# A nanobody interface with the ribonuclease E inhibitor RraB

Target, RraB from Rhodobacterales: MSWDYEFQKNVTAVTLKELRDSGDLATGAQVTLDLEFLPTDTADADACAKALRTFGYEVEIHEDGMIAASIGNVPLTLEGVWQQEERATKIALDRGYEPDGWGFWEP

Starting nanobody (VHH): EVKLVESGGGLVQPGGSLRLSCAASGSISDFSRMGWYRQTPGKQRDLVADIYNDDTTYYGDSVKGRFTISRDNTKNTVYLQMNSLKPEDTAVYYCYGKLHRGVLYWGQGTQVTVSS

Modelled complex:
């Protein structure tokens, strides 16, 4: 039932390390972070999108029910990414959405 | 590590057709979703098409009926067939691939220009 934030932060840290080791990350980059969430059987899309937008995310609701939340000027570091991932995950879980990972876009 | 490389862009007249390809350096069967976005300078990214690992597809409203996404797992390639092209379709087209509960990867983009 409850989401394991400590475990997910560790997964995010490993993911960022792997991206740096592979050369996929520019040093010192600020990016647009795209966080993805999948509906559960209790999902409320309008409430989730409204709450995410209130916290400054640009929100797209896909035809398959996925919600994408995007926010710019994020340092591609554990602290920068996790700050956004943790906050958006709390909002989404309260509205019946589960995290499904993230990507980034270099402006 | 996964790299995505787009090809097939170019200049075409209105009403024409182009076929974009997105070749992956690894197996595309590992992605839960692949697809295409496009971007015109100064505008936000516009969803063009998605294809899931079960071959379910979705399209942006502006391209429904004109564009078709498909994939060939044996060639590790996703395709975008673009028919009845309009000047409004002019953009850089970016391929993407999303790992289940993981990272979303982007290609570097290929330019499509629709002009007389």
């Amino acid at each position: 039932m409850s989401w394991d934030y400590e475990f997910q932060k560790n997964v995010t840290a490993v993911t960022l390390k792997e991206l740096r080791d592979s050369g996929d990350l520019a040093t010192g980059a600020q990016v647009t972070l795209d966080l993805e969430f999948l509906p559960t059987d209790t999902a409320d899309a309008d409430a989730c999108a409204k709450a995410l937008r209130t916290f400054g995310y640009e929100v797209e609701i896909h035809e398959d029910g996925m919600i994408a939340a995007s926010i710019g000027n994020v340092p591609l570091t554990l602290e920068g990414v996790w700050q956004q991932e943790e906050r958006a995950t709390k909002i989404a879980l309260d509205r019946g959405y589960e995290p499904d990972g993230w990507g980034f876009w270099e402006p | 590590e996964v790299k995505l490389v787009e090809s097939g862009g170019g200049l075409v007249q209105p009403g024409g057709s182009l076929r974009l390809s997105c070749a992956a350096s690894g197996s595309i069967s590992d992605f839960s979703r692949m697809g295409w976005y496009r971007q015109t300078p100064g505008k936000q990214r516009d969803l063009v098409a998605d294809i899931y690992n079960d071959d379910t597809t979705y399209y942006g409203d502006s391209v429904k009926g004109r564009f078709t996404i498909s994939r060939d797992n044996t060639k590790n390639t996703v395709y975008l067939q673009m028919n009845s092209l309009k000047p409004e379709d002019t953009a850089v087209y970016y391929c993407y691939g999303k790992l289940h509960r993981g990272v979303l990867y982007w290609g570097q983009g290929t330019q499509v220009t629709v002009s007389s």

The site on RraB included acidic strand residues (D34, E36, E98 and D100), the backbone around W102, a neighboring helix and loops bearing E63, D64 and W105. The nanobody's third complementarity-determining region, CDR3, paired its backbone with that of target W102. CDR2 faced target E63 and D64, and framework residues lay against target W105.

All structures and outcomes here were computed predictions, with no binding measurements behind them. Each trial was built on the best design so far, called the reference, and compared with it. Replacements were always in the binder, and numbering runs sequentially along each chain instead of following an antibody scheme.

## CDR3, CDR2 and the acidic surface

Trial 1 made K98->R in CDR3. The lysine lay against target E36 and held target D100 through a salt bridge and a hydrogen bond to its backbone. By the model, the variant was far less likely to bind. It could not be placed reliably on the target. Since arginine kept the positive charge, its longer reach and broader tip were the likely difficulty.

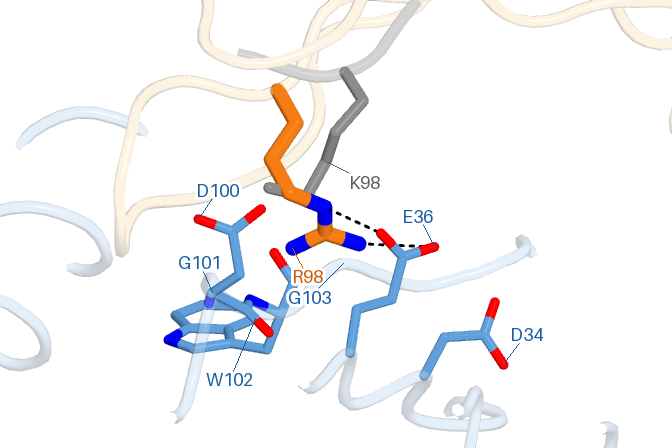
K98->R near target E36 and D100, with the old side chain in gray, the new one in orange and target residues in blue. In every panel, a dashed line is a polar contact in that particular model; a bond that most other predictions lack is treated as absent in the text.

Trial 2 combined Y58->N + H100->R. Y58 in CDR2 rested on target E63 and D64, while H100 in CDR3 only grazed target D100. The pair was predicted to be harmless but no help, and was not kept. N58 retained faint contact with its neighbors, and R100 brushed target L38 and D100. Either both replacements mattered little or their effects canceled.

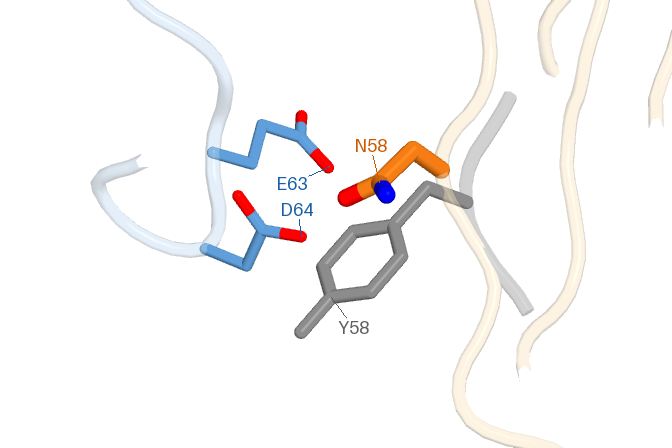
Y58->N beside target E63 and D64.

Trial 3 made Y52->F + Y58->D in CDR2. Y52 touched and hydrogen-bonded to target D64, and Y58 covered target E63 and D64. The combination was computed to be strongly unfavorable, and no dependable structure emerged. Phenylalanine lacked the hydrogen-bonding hydroxyl, and aspartate brought negative charge toward an acidic loop, so either could have been responsible.

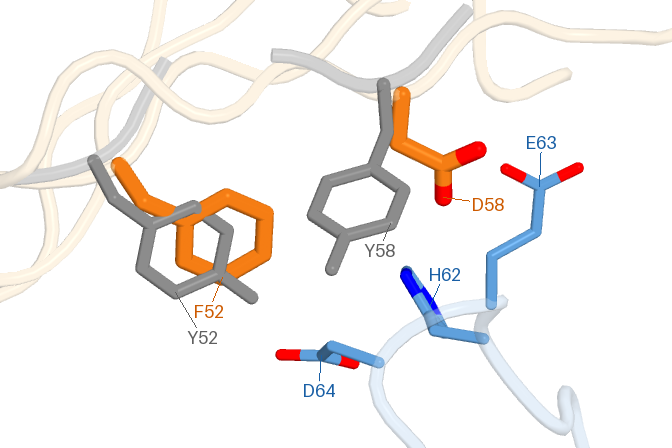
Y52->F + Y58->D near target H62, E63 and D64.

Trial 4 made L104->R in CDR3, where leucine shared a backbone hydrogen bond with target W102. Predicted binding was essentially unchanged, and the starting design remained the reference. Arginine kept that bond, formed salt bridges with target D34 and E36, and touched target G103. The contacts did not explain why these additions brought no gain.

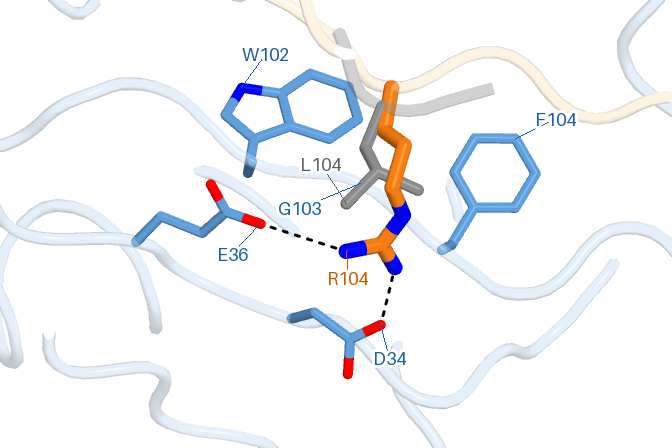
L104->R among target D34, E36, W102 and G103.

Trial 5 made Y59->K, at a CDR2 position with no consistent target contact. The replacement was predicted to be harmful and left the binder's placement uncertain. No lost contact accounted for this, although the tyrosine may have supported the nanobody's own local structure.

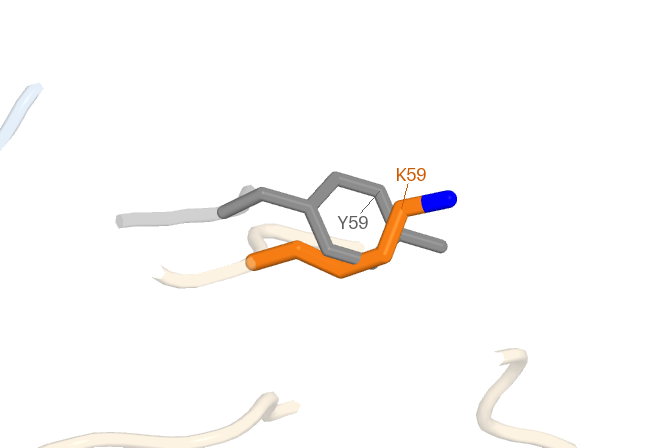
Y59->K, with no target residue near enough to draw.

## CDR3 along the target strand

Trial 6 combined H100->R + V103->F. The histidine only skimmed target D100, and the valine lightly touched target T15 and W102. The variant was predicted to bind much more tightly and became the reference, carrying both replacements forward.

R100 remained peripheral, whereas F103 settled against T15 and L19 of the target helix and against target W102, G103 and F104. A large aromatic ring probably covered a mostly nonpolar surface that valine could scarcely reach. This suggested F103 as the source of the gain, but the paired trial could not establish it.

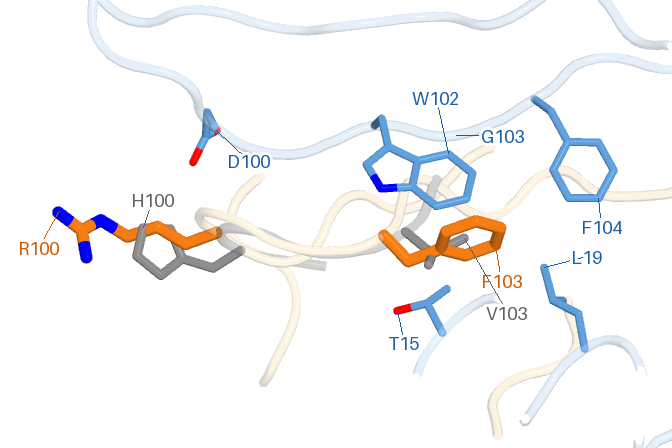
H100->R + V103->F with target T15, L19, D100, W102 and F104.

Trial 7 made L104->R on the new reference, in which the leucine still paired its backbone with target W102. The replacement was predicted to stabilize the complex, and it joined R100 and F103 in the reference.

Arginine preserved the backbone pairing, formed salt bridges with target D34 and E36, and lay along target D34 and G103. Nearby, binder Y37 gained contact with target W105, and binder W106 with target F104 and E106. Similar salt bridges had brought nothing in trial 4, so their value apparently depended on context, perhaps on a more firmly seated CDR3.

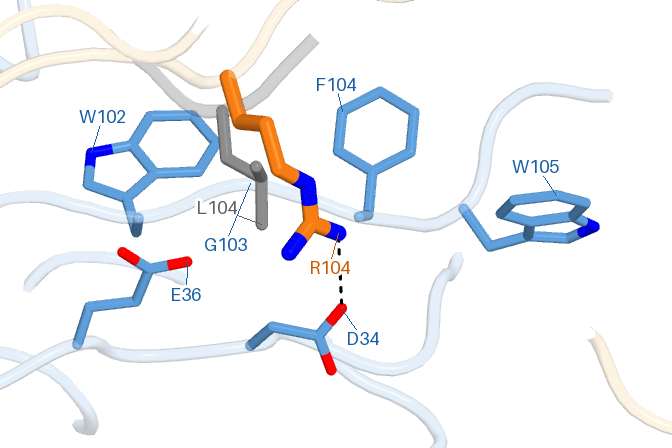
L104->R with target D34, E36, W102 and W105.

Trial 8 made R101->S in CDR3. The arginine touched target W3, formed a salt bridge with target E98 and hydrogen-bonded through its backbone to target D100. Binding became far less likely, by the model, and no reliable arrangement was found. Serine was short and uncharged, so it presumably could not supply either side-chain interaction.

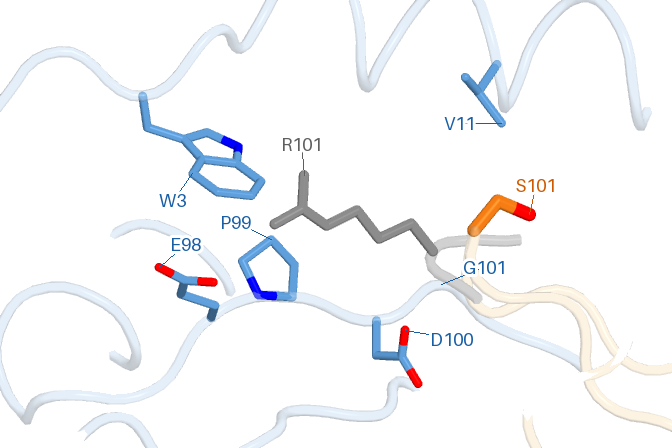
R101->S laid onto the earlier design's pose, near target W3, E98 and D100.

## The CDR2 contact and the CDR3 side chains

Trial 9 made Y58->R, replacing the ring that lay on target E63 and D64. This was computed to be highly unfavorable, and the complex had no well-defined geometry. A positive residue might have seemed suited to an acidic loop, but charge alone was a poor guide. The long, flexible side chain may have fitted badly there.

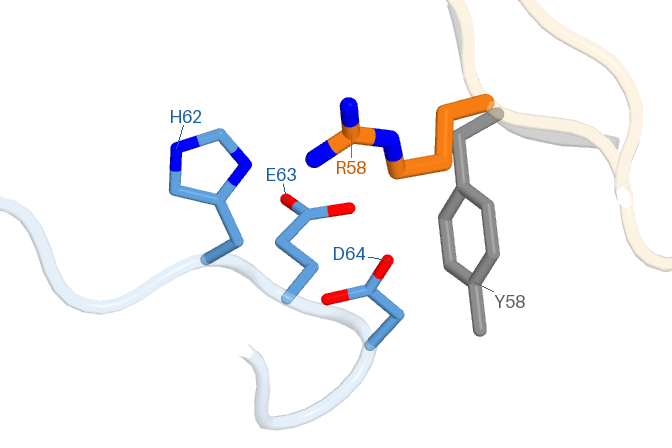
Y58->R laid onto the earlier design's pose, beside target H62, E63 and D64.

Trial 10 combined Y58->N + F103->P. Y58 contacted target E63 and D64, and F103 spanned the target helix and target W102 to F104. The variant was predicted to bind much more weakly. N58 stayed against the acidic loop and added hydrogen bonding to target D64, but P103 reached only target T15, and binder R104 lost its packing against target D34 and G103. The losses pointed toward proline, although this trial did not isolate it.

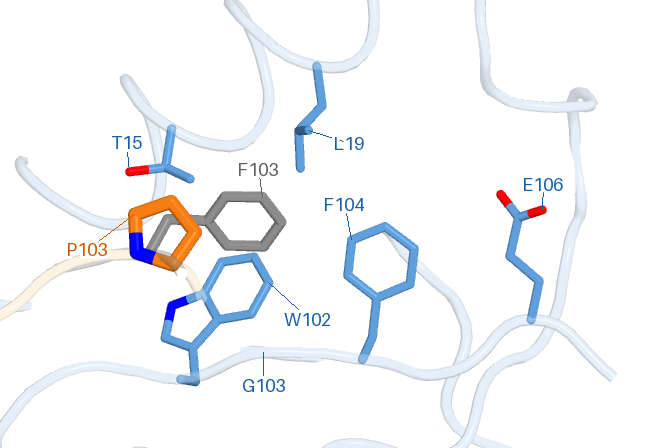
F103->P with target T15, L19, W102 and F104.

Trial 11 made L99->N in CDR3, where leucine had only marginal contact with target D100. The replacement was predicted to destabilize the complex greatly. N99 found no steady partner, and the binder shifted, separating its Y52 from target D64 and its Y37 from target W105. New salt bridges from binder R33 and K98 did not compensate. The leucine may have shaped CDR3 through hydrophobic packing within the nanobody.

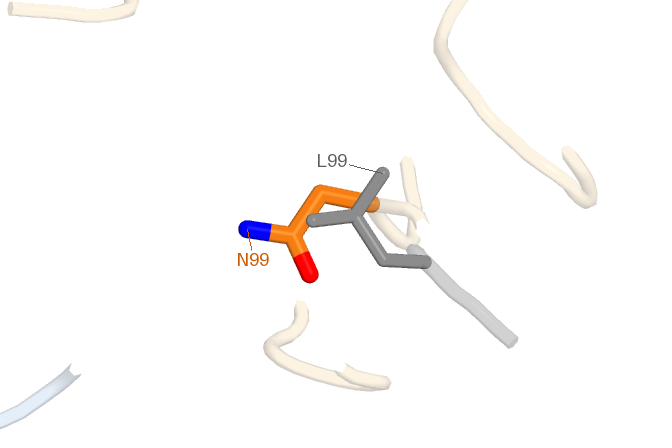
L99->N, with no target residue close enough to show.

Trial 12 made Y58->E, again at the tyrosine resting on target E63 and D64. Predicted binding was weaker. Glutamate put its negative charge close to those acidic residues, making repulsion a likely cause.

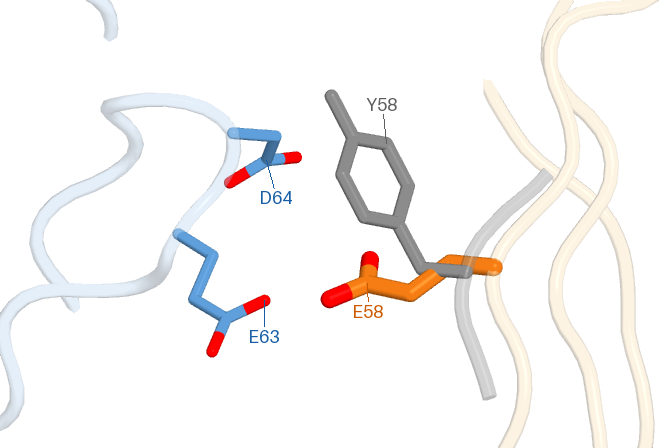
Y58->E next to target E63 and D64.

Trial 13 made F103->L, replacing the ring that touched target T15, L19, W102, G103 and F104. It was predicted to be very harmful. Leucine still met target L19, W102 and F104 but no longer packed against T15 or G103, and framework contacts with target W105 and E106 were also lost. Hydrophobicity alone seemed insufficient without the breadth of the ring.

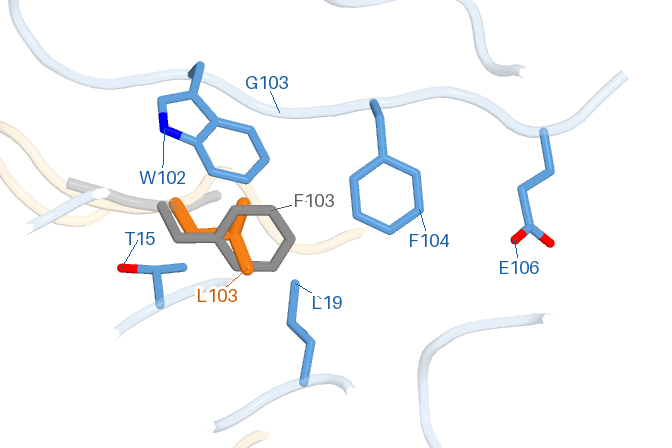
F103->L among target T15, L19, W102, G103 and F104.

Trial 14 made R104->N. The arginine formed salt bridges with target D34 and E36, touched target G103 and paired with the backbone of target W102. The variant was predicted to bind far more weakly. Asparagine kept the backbone bond and hydrogen-bonded to target E36, but the salt bridges were gone. In this background, where leucine had also fared worse than arginine, length and positive charge appeared to matter.

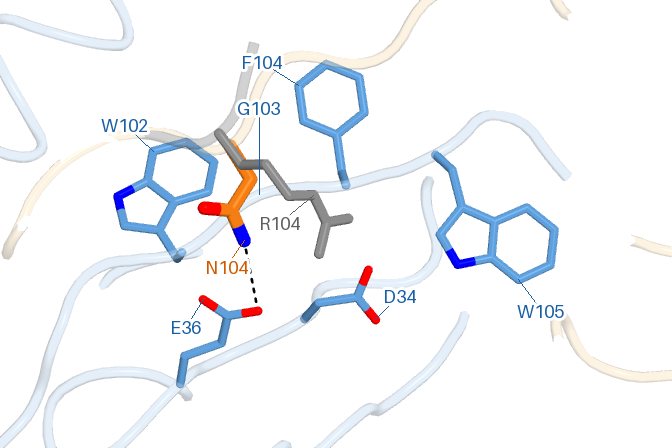
R104->N with target D34, E36 and W102.

Trial 15 made F103->P alone, removing the ring between the target helix and target W102 to F104. The change was computed to be strongly unfavorable. As in trial 10, proline touched only target T15, and binder R104 packed less fully. Proline was therefore sufficient for a large predicted loss, probably because it was too small and perhaps because it constrained the backbone.

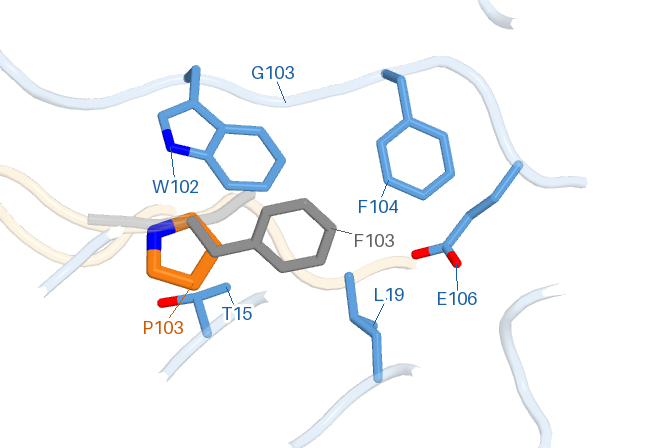
F103->P near target T15, L19, W102 and G103.

Trial 16 combined Y52->Q + F103->Y. Y52 lay against and hydrogen-bonded to target D64, and F103 contacted target T15, L19 and W102 to F104. By the model, this variant was much less likely to bind. Q52 kept a hydrogen bond to target D64, but neither it nor binder Y58 packed against that residue. Y103 retained all of phenylalanine's partners. Looser CDR2 packing or a poorly accommodated hydroxyl at position 103 could have caused the loss, and the trial did not separate them.

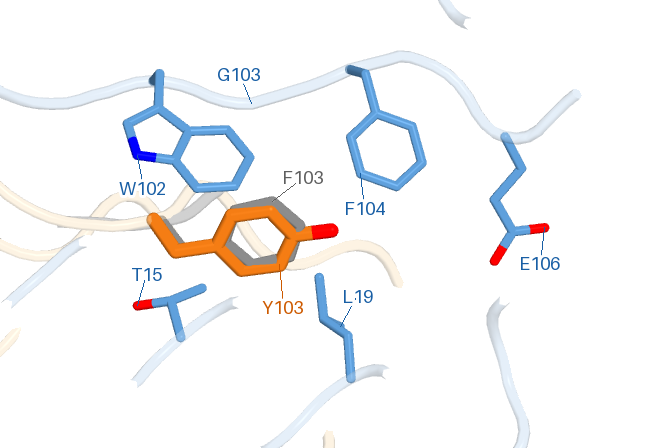
F103->Y with target T15, L19, W102 and F104.

Trial 17 combined S32->H + Y58->N. S32 in CDR1 just reached target D100, and Y58 lay on target E63 and D64. The pair was computed to be roughly neutral and was not adopted. H32 grazed target L38 and D100, while N58 touched target D64 and hydrogen-bonded to its side chain and backbone. As in trial 2, a small neutral amide appeared tolerable at position 58, although it was never tested alone.

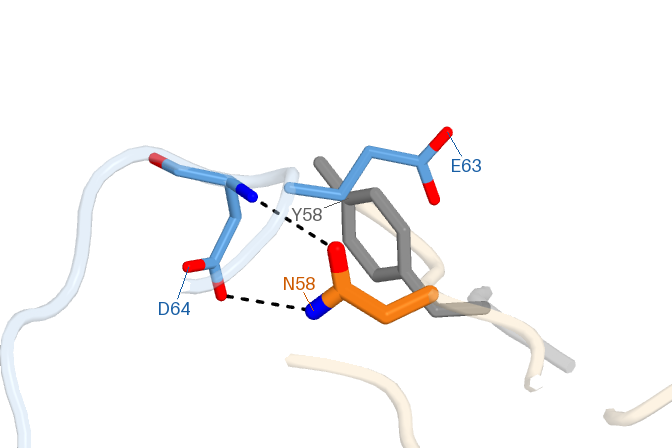
Y58->N facing target E63 and D64.

## The interface as a whole

The best design was the reference from trial 7. It carried H100->R + V103->F + L104->R and was predicted to bind much more tightly than the start, with moderate confidence in the modeled interface.

Final nanobody: EVKLVESGGGLVQPGGSLRLSCAASGSISDFSRMGWYRQTPGKQRDLVADIYNDDTTYYGDSVKGRFTISRDNTKNTVYLQMNSLKPEDTAVYYCYGKLRRGFRYWGQGTQVTVSS

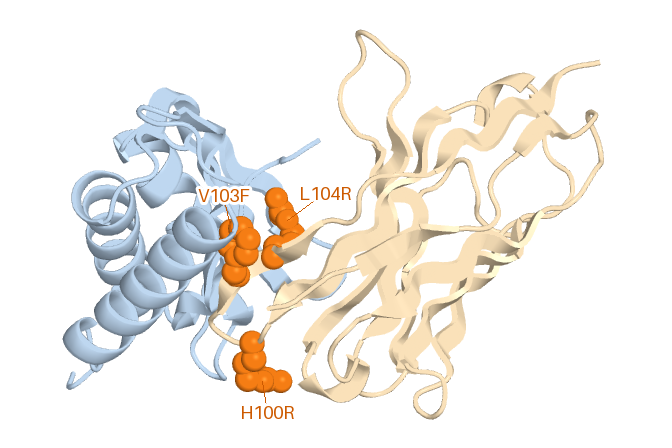
The whole final complex, with the target in pale blue, the binder in pale orange and the side chains that differ from the start as orange spheres.

The predictions favored a CDR3 paired with the backbone of target W102, with phenylalanine at binder position 103 reaching across to the helix. With that ring present, they favored arginine at 104 facing target D34 and E36. Binder K98 and R101 were best retained against target D100 and E98, whereas R100 had no demonstrated benefit of its own. Around this core, binder Y52 and an uncharged residue at 58, tyrosine or possibly asparagine, met the acidic loop, and the framework enclosed target W105.

The predictions argued against leucine or proline at binder position 103, short neutral side chains at 101 or 104, arginine at 98 and a charge of either sign at 58. They also favored keeping binder Y59 and L99, where polar replacements were computed to be harmful even though neither residue made appreciable contact with RraB.